# Designing a minibinder against a CopG domain protein

The target is a ribbon-helix-helix protein CopG domain-containing protein from Cyanobacteriota, possibly just one domain of it.

Target sequence: MAKKETVDKVKLSLEIPVEINERLEQMAKELGSTKSDVLRRALALTEAAHQARKQNKIVGVLNQDMQLEKEFIGI

Its binding site combines a strand, helices and loops, with hydrophobic and charged side chains. The binder has 82 residues in three helices.

Starting binder: NNKKKKKLKKRLEKLKKKIERILQNFYSEGIDDDVIFIMILGLIALFAQAEQEEDLEEKEKILDEAERIAKIIEEMMEEAAQ

Here is the predicted structure of the unmutated complex.
């Protein structure tokens, strides 16, 4: 019996702790989206931050007064 | 070629184990940092992309980037755990 299609859940071969998967599911729920979309968004944000650092910019969080509240060092 | 494909497969397996260790350490050390978590998710996405990529040159590029990001995450986690 050949059943290669029955393992369609092998989209991600990593073993993810249940607690991490629950956080990922919660983020997807809050966005009205999917876990795959949350991962894609995380990658895009990571790549954008990397590009900013390559241009000698800093990456961080600003408060409402446009004051740097936190700098992401090492990104 | 078959040798490069095997070499990249071994790098992927090594990276997979490193990512699983990063996830375990992130949780066991009680790190509560959203930026580190987002970067871990980005690393997971890169790993998935590298796994699926059939062009060996592109696969190698994705894997190079994933390994670099993994090292950065480990350094950030080490500082956060102090």
């Amino acid at each position: 019996m050949a059943k290669k299609e029955t393992v369609d859940k092998v989209k991600l071969s990593l073993e993810i702790p249940v607690e991490i998967n629950e956080r990922l599911e919660q983020m997807a729920k809050e966005l009205g989206s999917t876990k795959s979309d949350v991962l894609r968004r995380a990658l895009a944000l990571t790549e954008a931050a990397h590009q900013a650092r390559k241009q000698n910019k800093i990456v961080g969080v600003l408060n409402q007064d446009m004051q740097l509240e936190k700098e992401f060092i090492g990104i | 070629n078959n040798k490069k494909k095997k070499k990249l497969k071994k790098r992927l397996e090594k990276l997979k184990k490193k990512i699983e260790r990063i996830l375990q350490n992130f949780y066991s050390e009680g790190i509560d940092d959203d930026v580190i978590f987002i970067m871990i998710l980005g690393l997971i996405a890169l790993f998935a992309q590298a796994e699926q990529e059939e062009d060996l040159e592109e696969k190698e590029k994705i894997l190079d980037e994933a390994e670099r990001i993994a090292k950065i995450i480990e350094e950030m986690m080490e500082e956060a755990a102090q």

All structures and binding effects here are computed, not measured, and may be mistaken. Each candidate is compared with the incumbent, the best design so far. Residues belong to the binder unless marked as the target's.

## G to V at position 42

Problem: How does a branched side chain fare here in helix 2?

Solution: The candidate ranks lower. G42 only grazes target A42, L43 and T46, and with valine no reliable complex is predicted. Valine is probably too bulky.

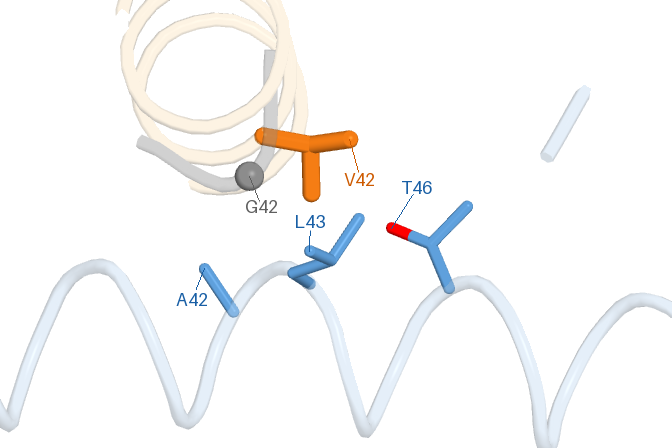
G to V at position 42 beside target A42, L43 and T46, with old side chains gray, new ones orange and target residues blue. Throughout, dashed lines are the polar contacts of just the one model drawn; only those that persist from model to model count as bonds in the text.

## F to Q at position 26, L to A at 41, E to V at 51

Problem: What do these swaps in helices 1 and 2 do?

Solution: Predicted affinity is far lower, and placement becomes uncertain. In the incumbent, F26 meets target I20, L41 nestles among target L24, M27, L39 and A42, and E51 hydrogen-bonds to target S13. Lost hydrophobic packing is a plausible cause, but no swap is isolated.

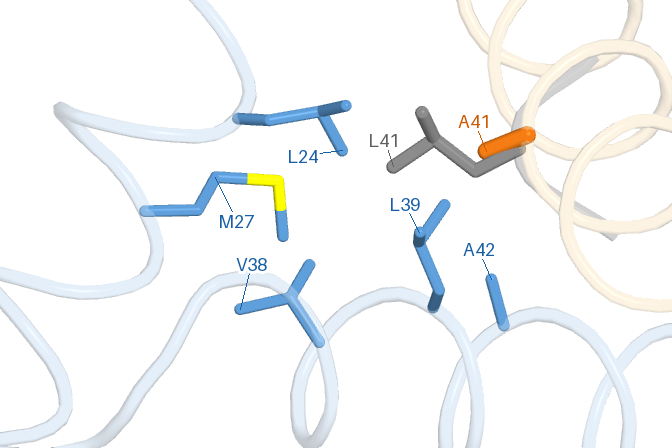
L to A at position 41, near target L24, M27, L39 and A42.

## G to A at position 42

Problem: What does a single methyl group do here?

Solution: It is strongly favored by the calculation, and this candidate becomes the incumbent. A42 rests against target L43 and T46, which glycine scarcely reaches. Alanine also stabilizes helices, and apparently fills a gap too tight for valine.

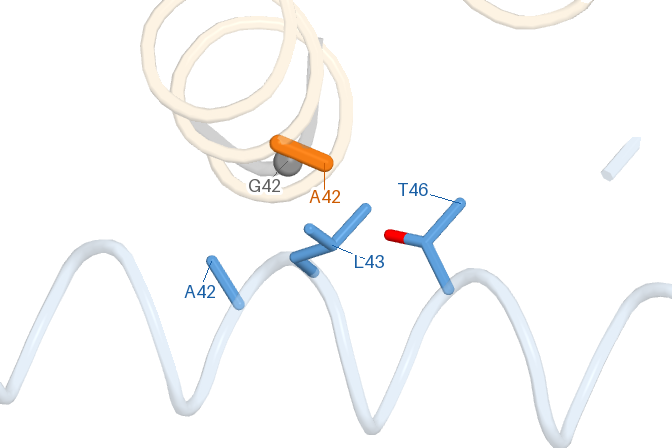
G to A at position 42, near target A42, L43 and T46.

## V to I at position 35

Problem: Does an extra carbon early in helix 2 matter?

Solution: The swap is predicted to be neutral and is not kept. V35 contacts target F72 and I75, while isoleucine retains only the former, so the added bulk seems to buy nothing.

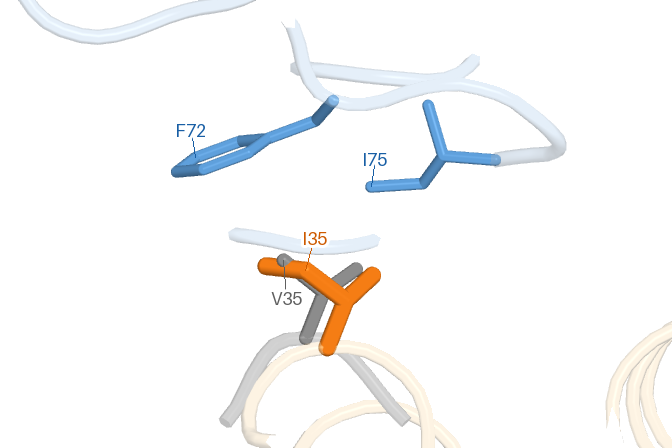
V to I at position 35, near target F72 and I75.

## R to A at position 68

Problem: What follows from trimming this helix 3 arginine?

Solution: The ranking hardly moves, so the incumbent stays. Alanine gives up both packing and a hydrogen bond with target H50, while D34 gains a salt bridge to target K70. The arginine's contacts appear dispensable or easily offset.

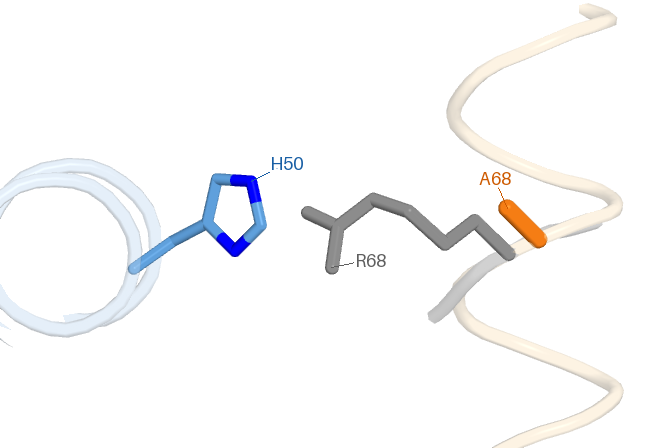
R to A at position 68, near target H50.

## E to H at position 51, R to K at 68

Problem: How does this pair in helices 2 and 3 compare?

Solution: Predicted affinity is about the same, and neither swap is kept. H51 merely brushes target K11 and L12, and K68 finds no steady partner. The lost hydrogen bonds to target S13 and H50 seem to count for little.

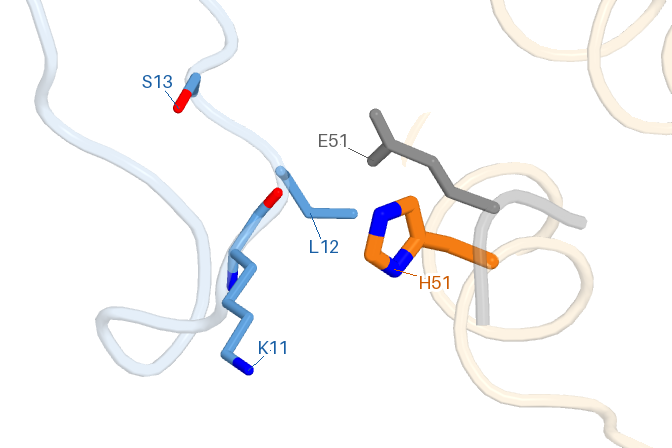
E to H at position 51, near target K11, L12 and S13.

## E to D at position 51

Problem: What if the acid is shortened?

Solution: The calculation has no preference, leaving the incumbent in place. Aspartate barely reaches target S13, again suggesting that the hydrogen bond is optional.

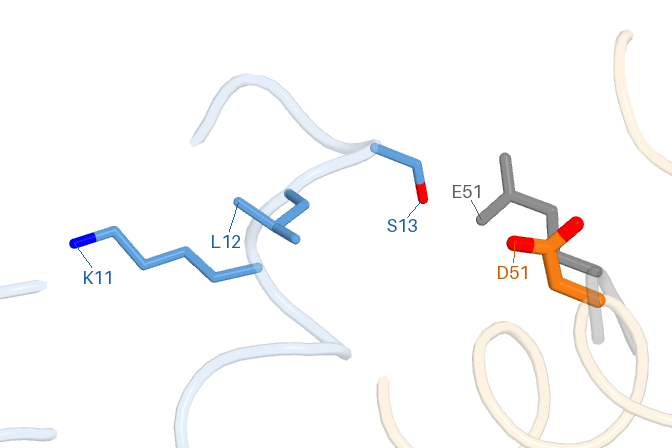
E to D at position 51, near target K11, L12 and S13.

## I to L at position 19, F to M at 47

Problem: Are these hydrophobic side chains in helices 1 and 2 interchangeable?

Solution: The pair is predicted to be strongly deleterious. L19 still meets target L14, but M47 largely loses the ring's contact with it. Nearby, E20 loses its hydrogen bond to the backbone of target E15, and I44 leaves target L12. Shape seems to matter here, though either swap could be responsible.

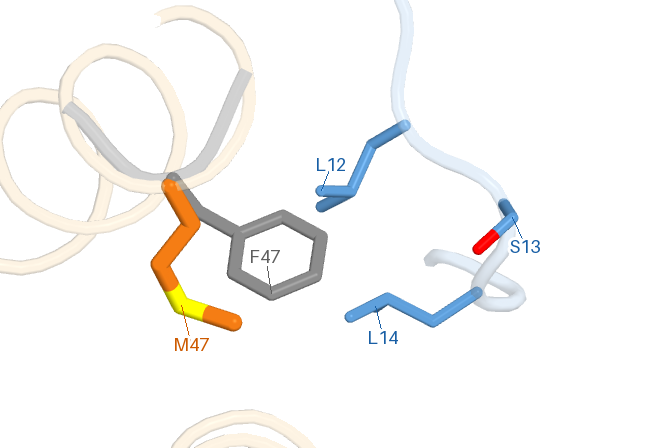
F to M at position 47, near target L12, S13 and L14.

## L to M at position 23, A to Y at 45

Problem: How do a flexible chain in helix 1 and a ring in helix 2 fare?

Solution: This candidate ranks higher and becomes the incumbent. M23 keeps leucine's partners, target I16, P17 and I20. Y45 adds target R40 to alanine's contacts with target L39 and L43. The ring's broader coverage may explain the gain, but the swaps are not separated.

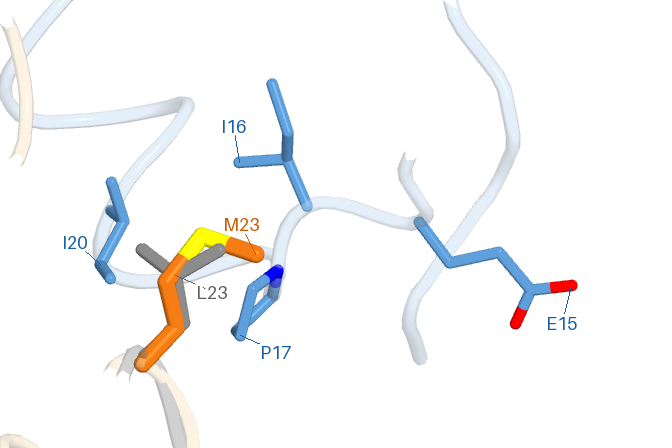
L to M at position 23, near target I16, P17 and I20.

## Y to M at position 27, L to F at 46, A to G at 48

Problem: What results from these swaps in helices 1 and 2?

Solution: The calculation disfavors them. M27 reaches target P17 and I20 but forfeits tyrosine's hydrogen bond to target E19. F46, like leucine, meets target L43. G48 loses a faint contact with target V10 and may loosen the helix. Any of these could contribute.

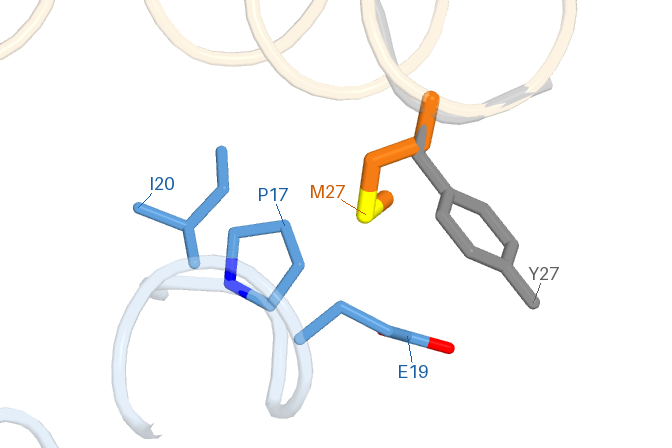
Y to M at position 27, near target P17, E19 and I20.

## I to V at position 19, M to K at 23, L to V at 41

Problem: What happens with two smaller side chains and a new charge?

Solution: The candidate ranks far lower, with no dependable binding geometry. The valines offer less to target L14 and the pocket around target L24, while lysine would put charge against target I16, P17 and I20. All three plausibly hurt.

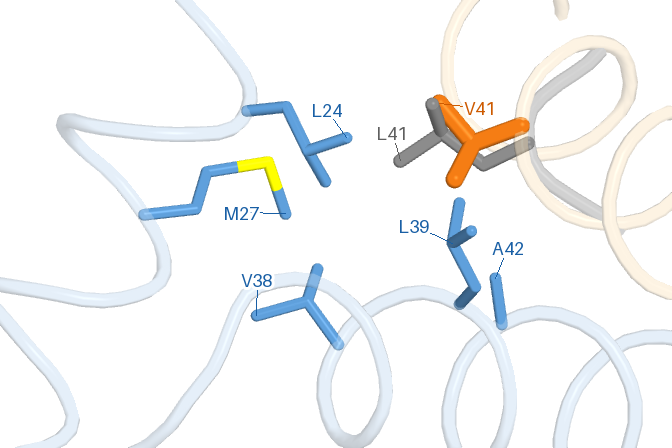
L to V at position 41, overlaid on the incumbent's pose near target L24, M27, L39 and A42.

## K to P at position 16, M to F at 39, M to W at 76

Problem: How does one new ring in each helix fare?

Solution: Predicted affinity is lower. W76 gains a hydrogen bond to the backbone of target I73, and F39 keeps methionine's contacts with target T46 and I75. However, P16 largely abandons target S13 and L14, and R68 loses its hydrogen bond to target H50. Proline distorts helices, making it a likely but unproven cause.

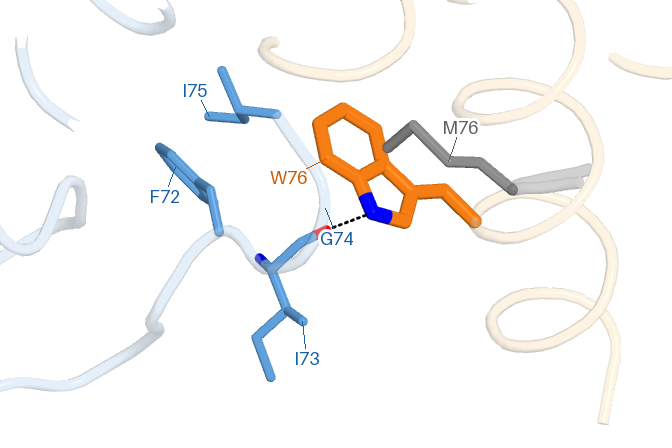
M to W at position 76, near target I73, G74 and I75.

## M to Q at position 39, Q to D at 52, R to S at 68

Problem: What do these polar replacements in helices 2 and 3 do?

Solution: Together they are predicted to be beneficial, giving a new incumbent. Q39 still contacts target I75 and takes over the hydrogen bond to target H50 from R68. Neither D52 nor S68 holds a steady contact, while A42 and I69 gain packing against target T46. This rearrangement may explain the gain, which no single swap can claim.

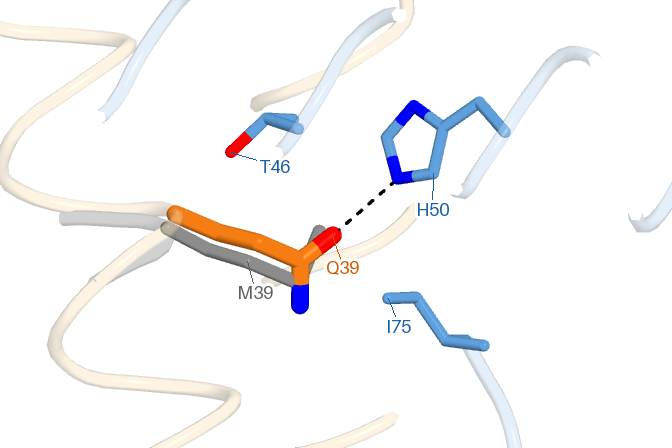
M to Q at position 39, near target T46, H50 and I75.

## I to Q at position 19, I to T at 38, Y to R at 45

Problem: What about polar replacements here in helices 1 and 2?

Solution: They are heavily disfavored by the calculation, and no convincing complex emerges. The original residues cover target L14, A42, L39 and L43. Polar groups probably suit these hydrophobic surfaces poorly, and arginine might also repel target R40.

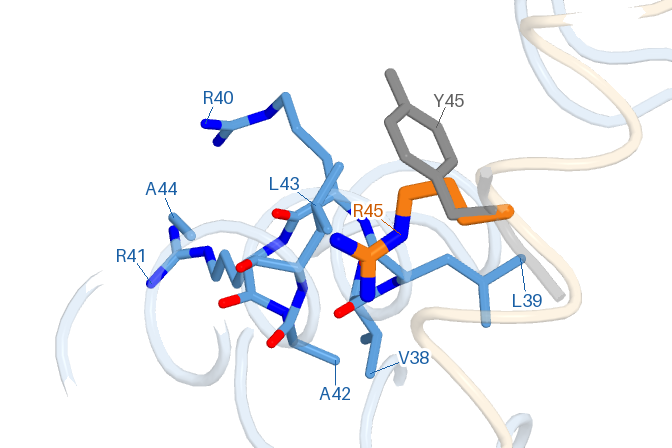
Y to R at position 45, overlaid on the incumbent's pose near target L39, R40 and L43.

## L to V at position 46

Problem: How does a shorter branched chain fare in mid-helix 2?

Solution: It is predicted to be deleterious. Valine still touches target L43, but Q39 loses its hydrogen bond to target H50 and A42 leaves target T46. Leucine may hold its neighbors in better alignment.

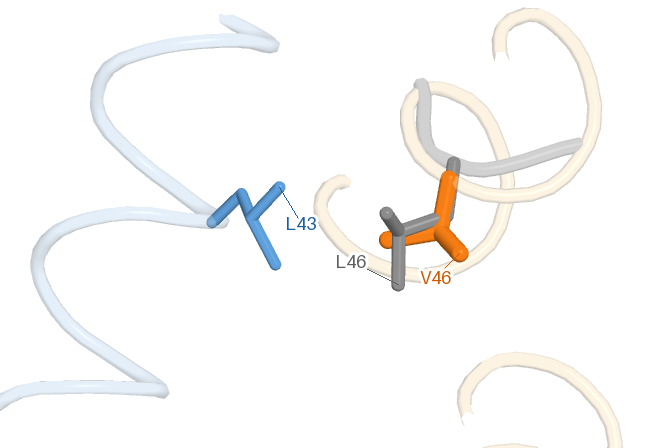
L to V at position 46, near target L43.

## K to R at position 16, I to K at 44

Problem: What do these basic replacements in helices 1 and 2 do?

Solution: Predicted affinity falls sharply, and the binder cannot be placed reliably. K16 lies along target S13 and L14, and I44 sits among target L12, L14, I16 and L39. Burying lysine in that cluster is the likelier cause, though arginine is not tested alone.

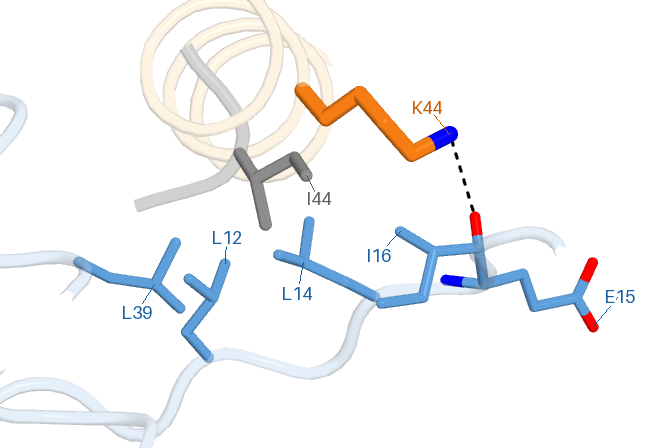
I to K at position 44, near target L12, L14, I16 and L39.

## What the target wants

The best design is the last incumbent, carrying M23, Q39, A42, Y45, D52 and S68. It ranks far above the start, with a confidently predicted interface.

Final binder: NNKKKKKLKKRLEKLKKKIERIMQNFYSEGIDDDVIFIQILALIYLFAQAEDEEDLEEKEKILDEAESIAKIIEEMMEEAAQ

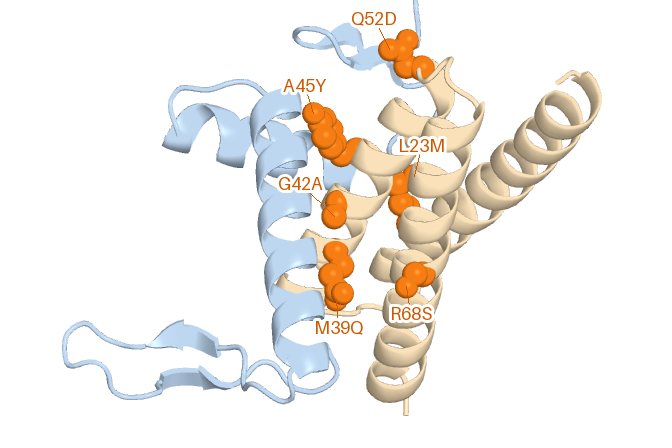
The final complex, with the target pale blue, the binder pale orange and changed side chains as orange spheres.

The predictions favor a hydrophobic face on helix 2. Single swaps give the clearest preferences: alanine over glycine or valine at position 42, and leucine over valine at 46, both against target L43.

Grouped swaps suggest keeping L41 and I44 in their hydrophobic pockets, I19 and F47 against target L14, and I38 against target A42. They also support methionine at 23, tyrosine at 45, and glutamine at 39 as a partner for target H50. Positions 35, 51 and 68 appear more tolerant.

The calculations argue against shrinking the hydrophobic anchors, placing charged or polar groups on the target's hydrophobic patches and, more tentatively, putting proline or glycine within the helices.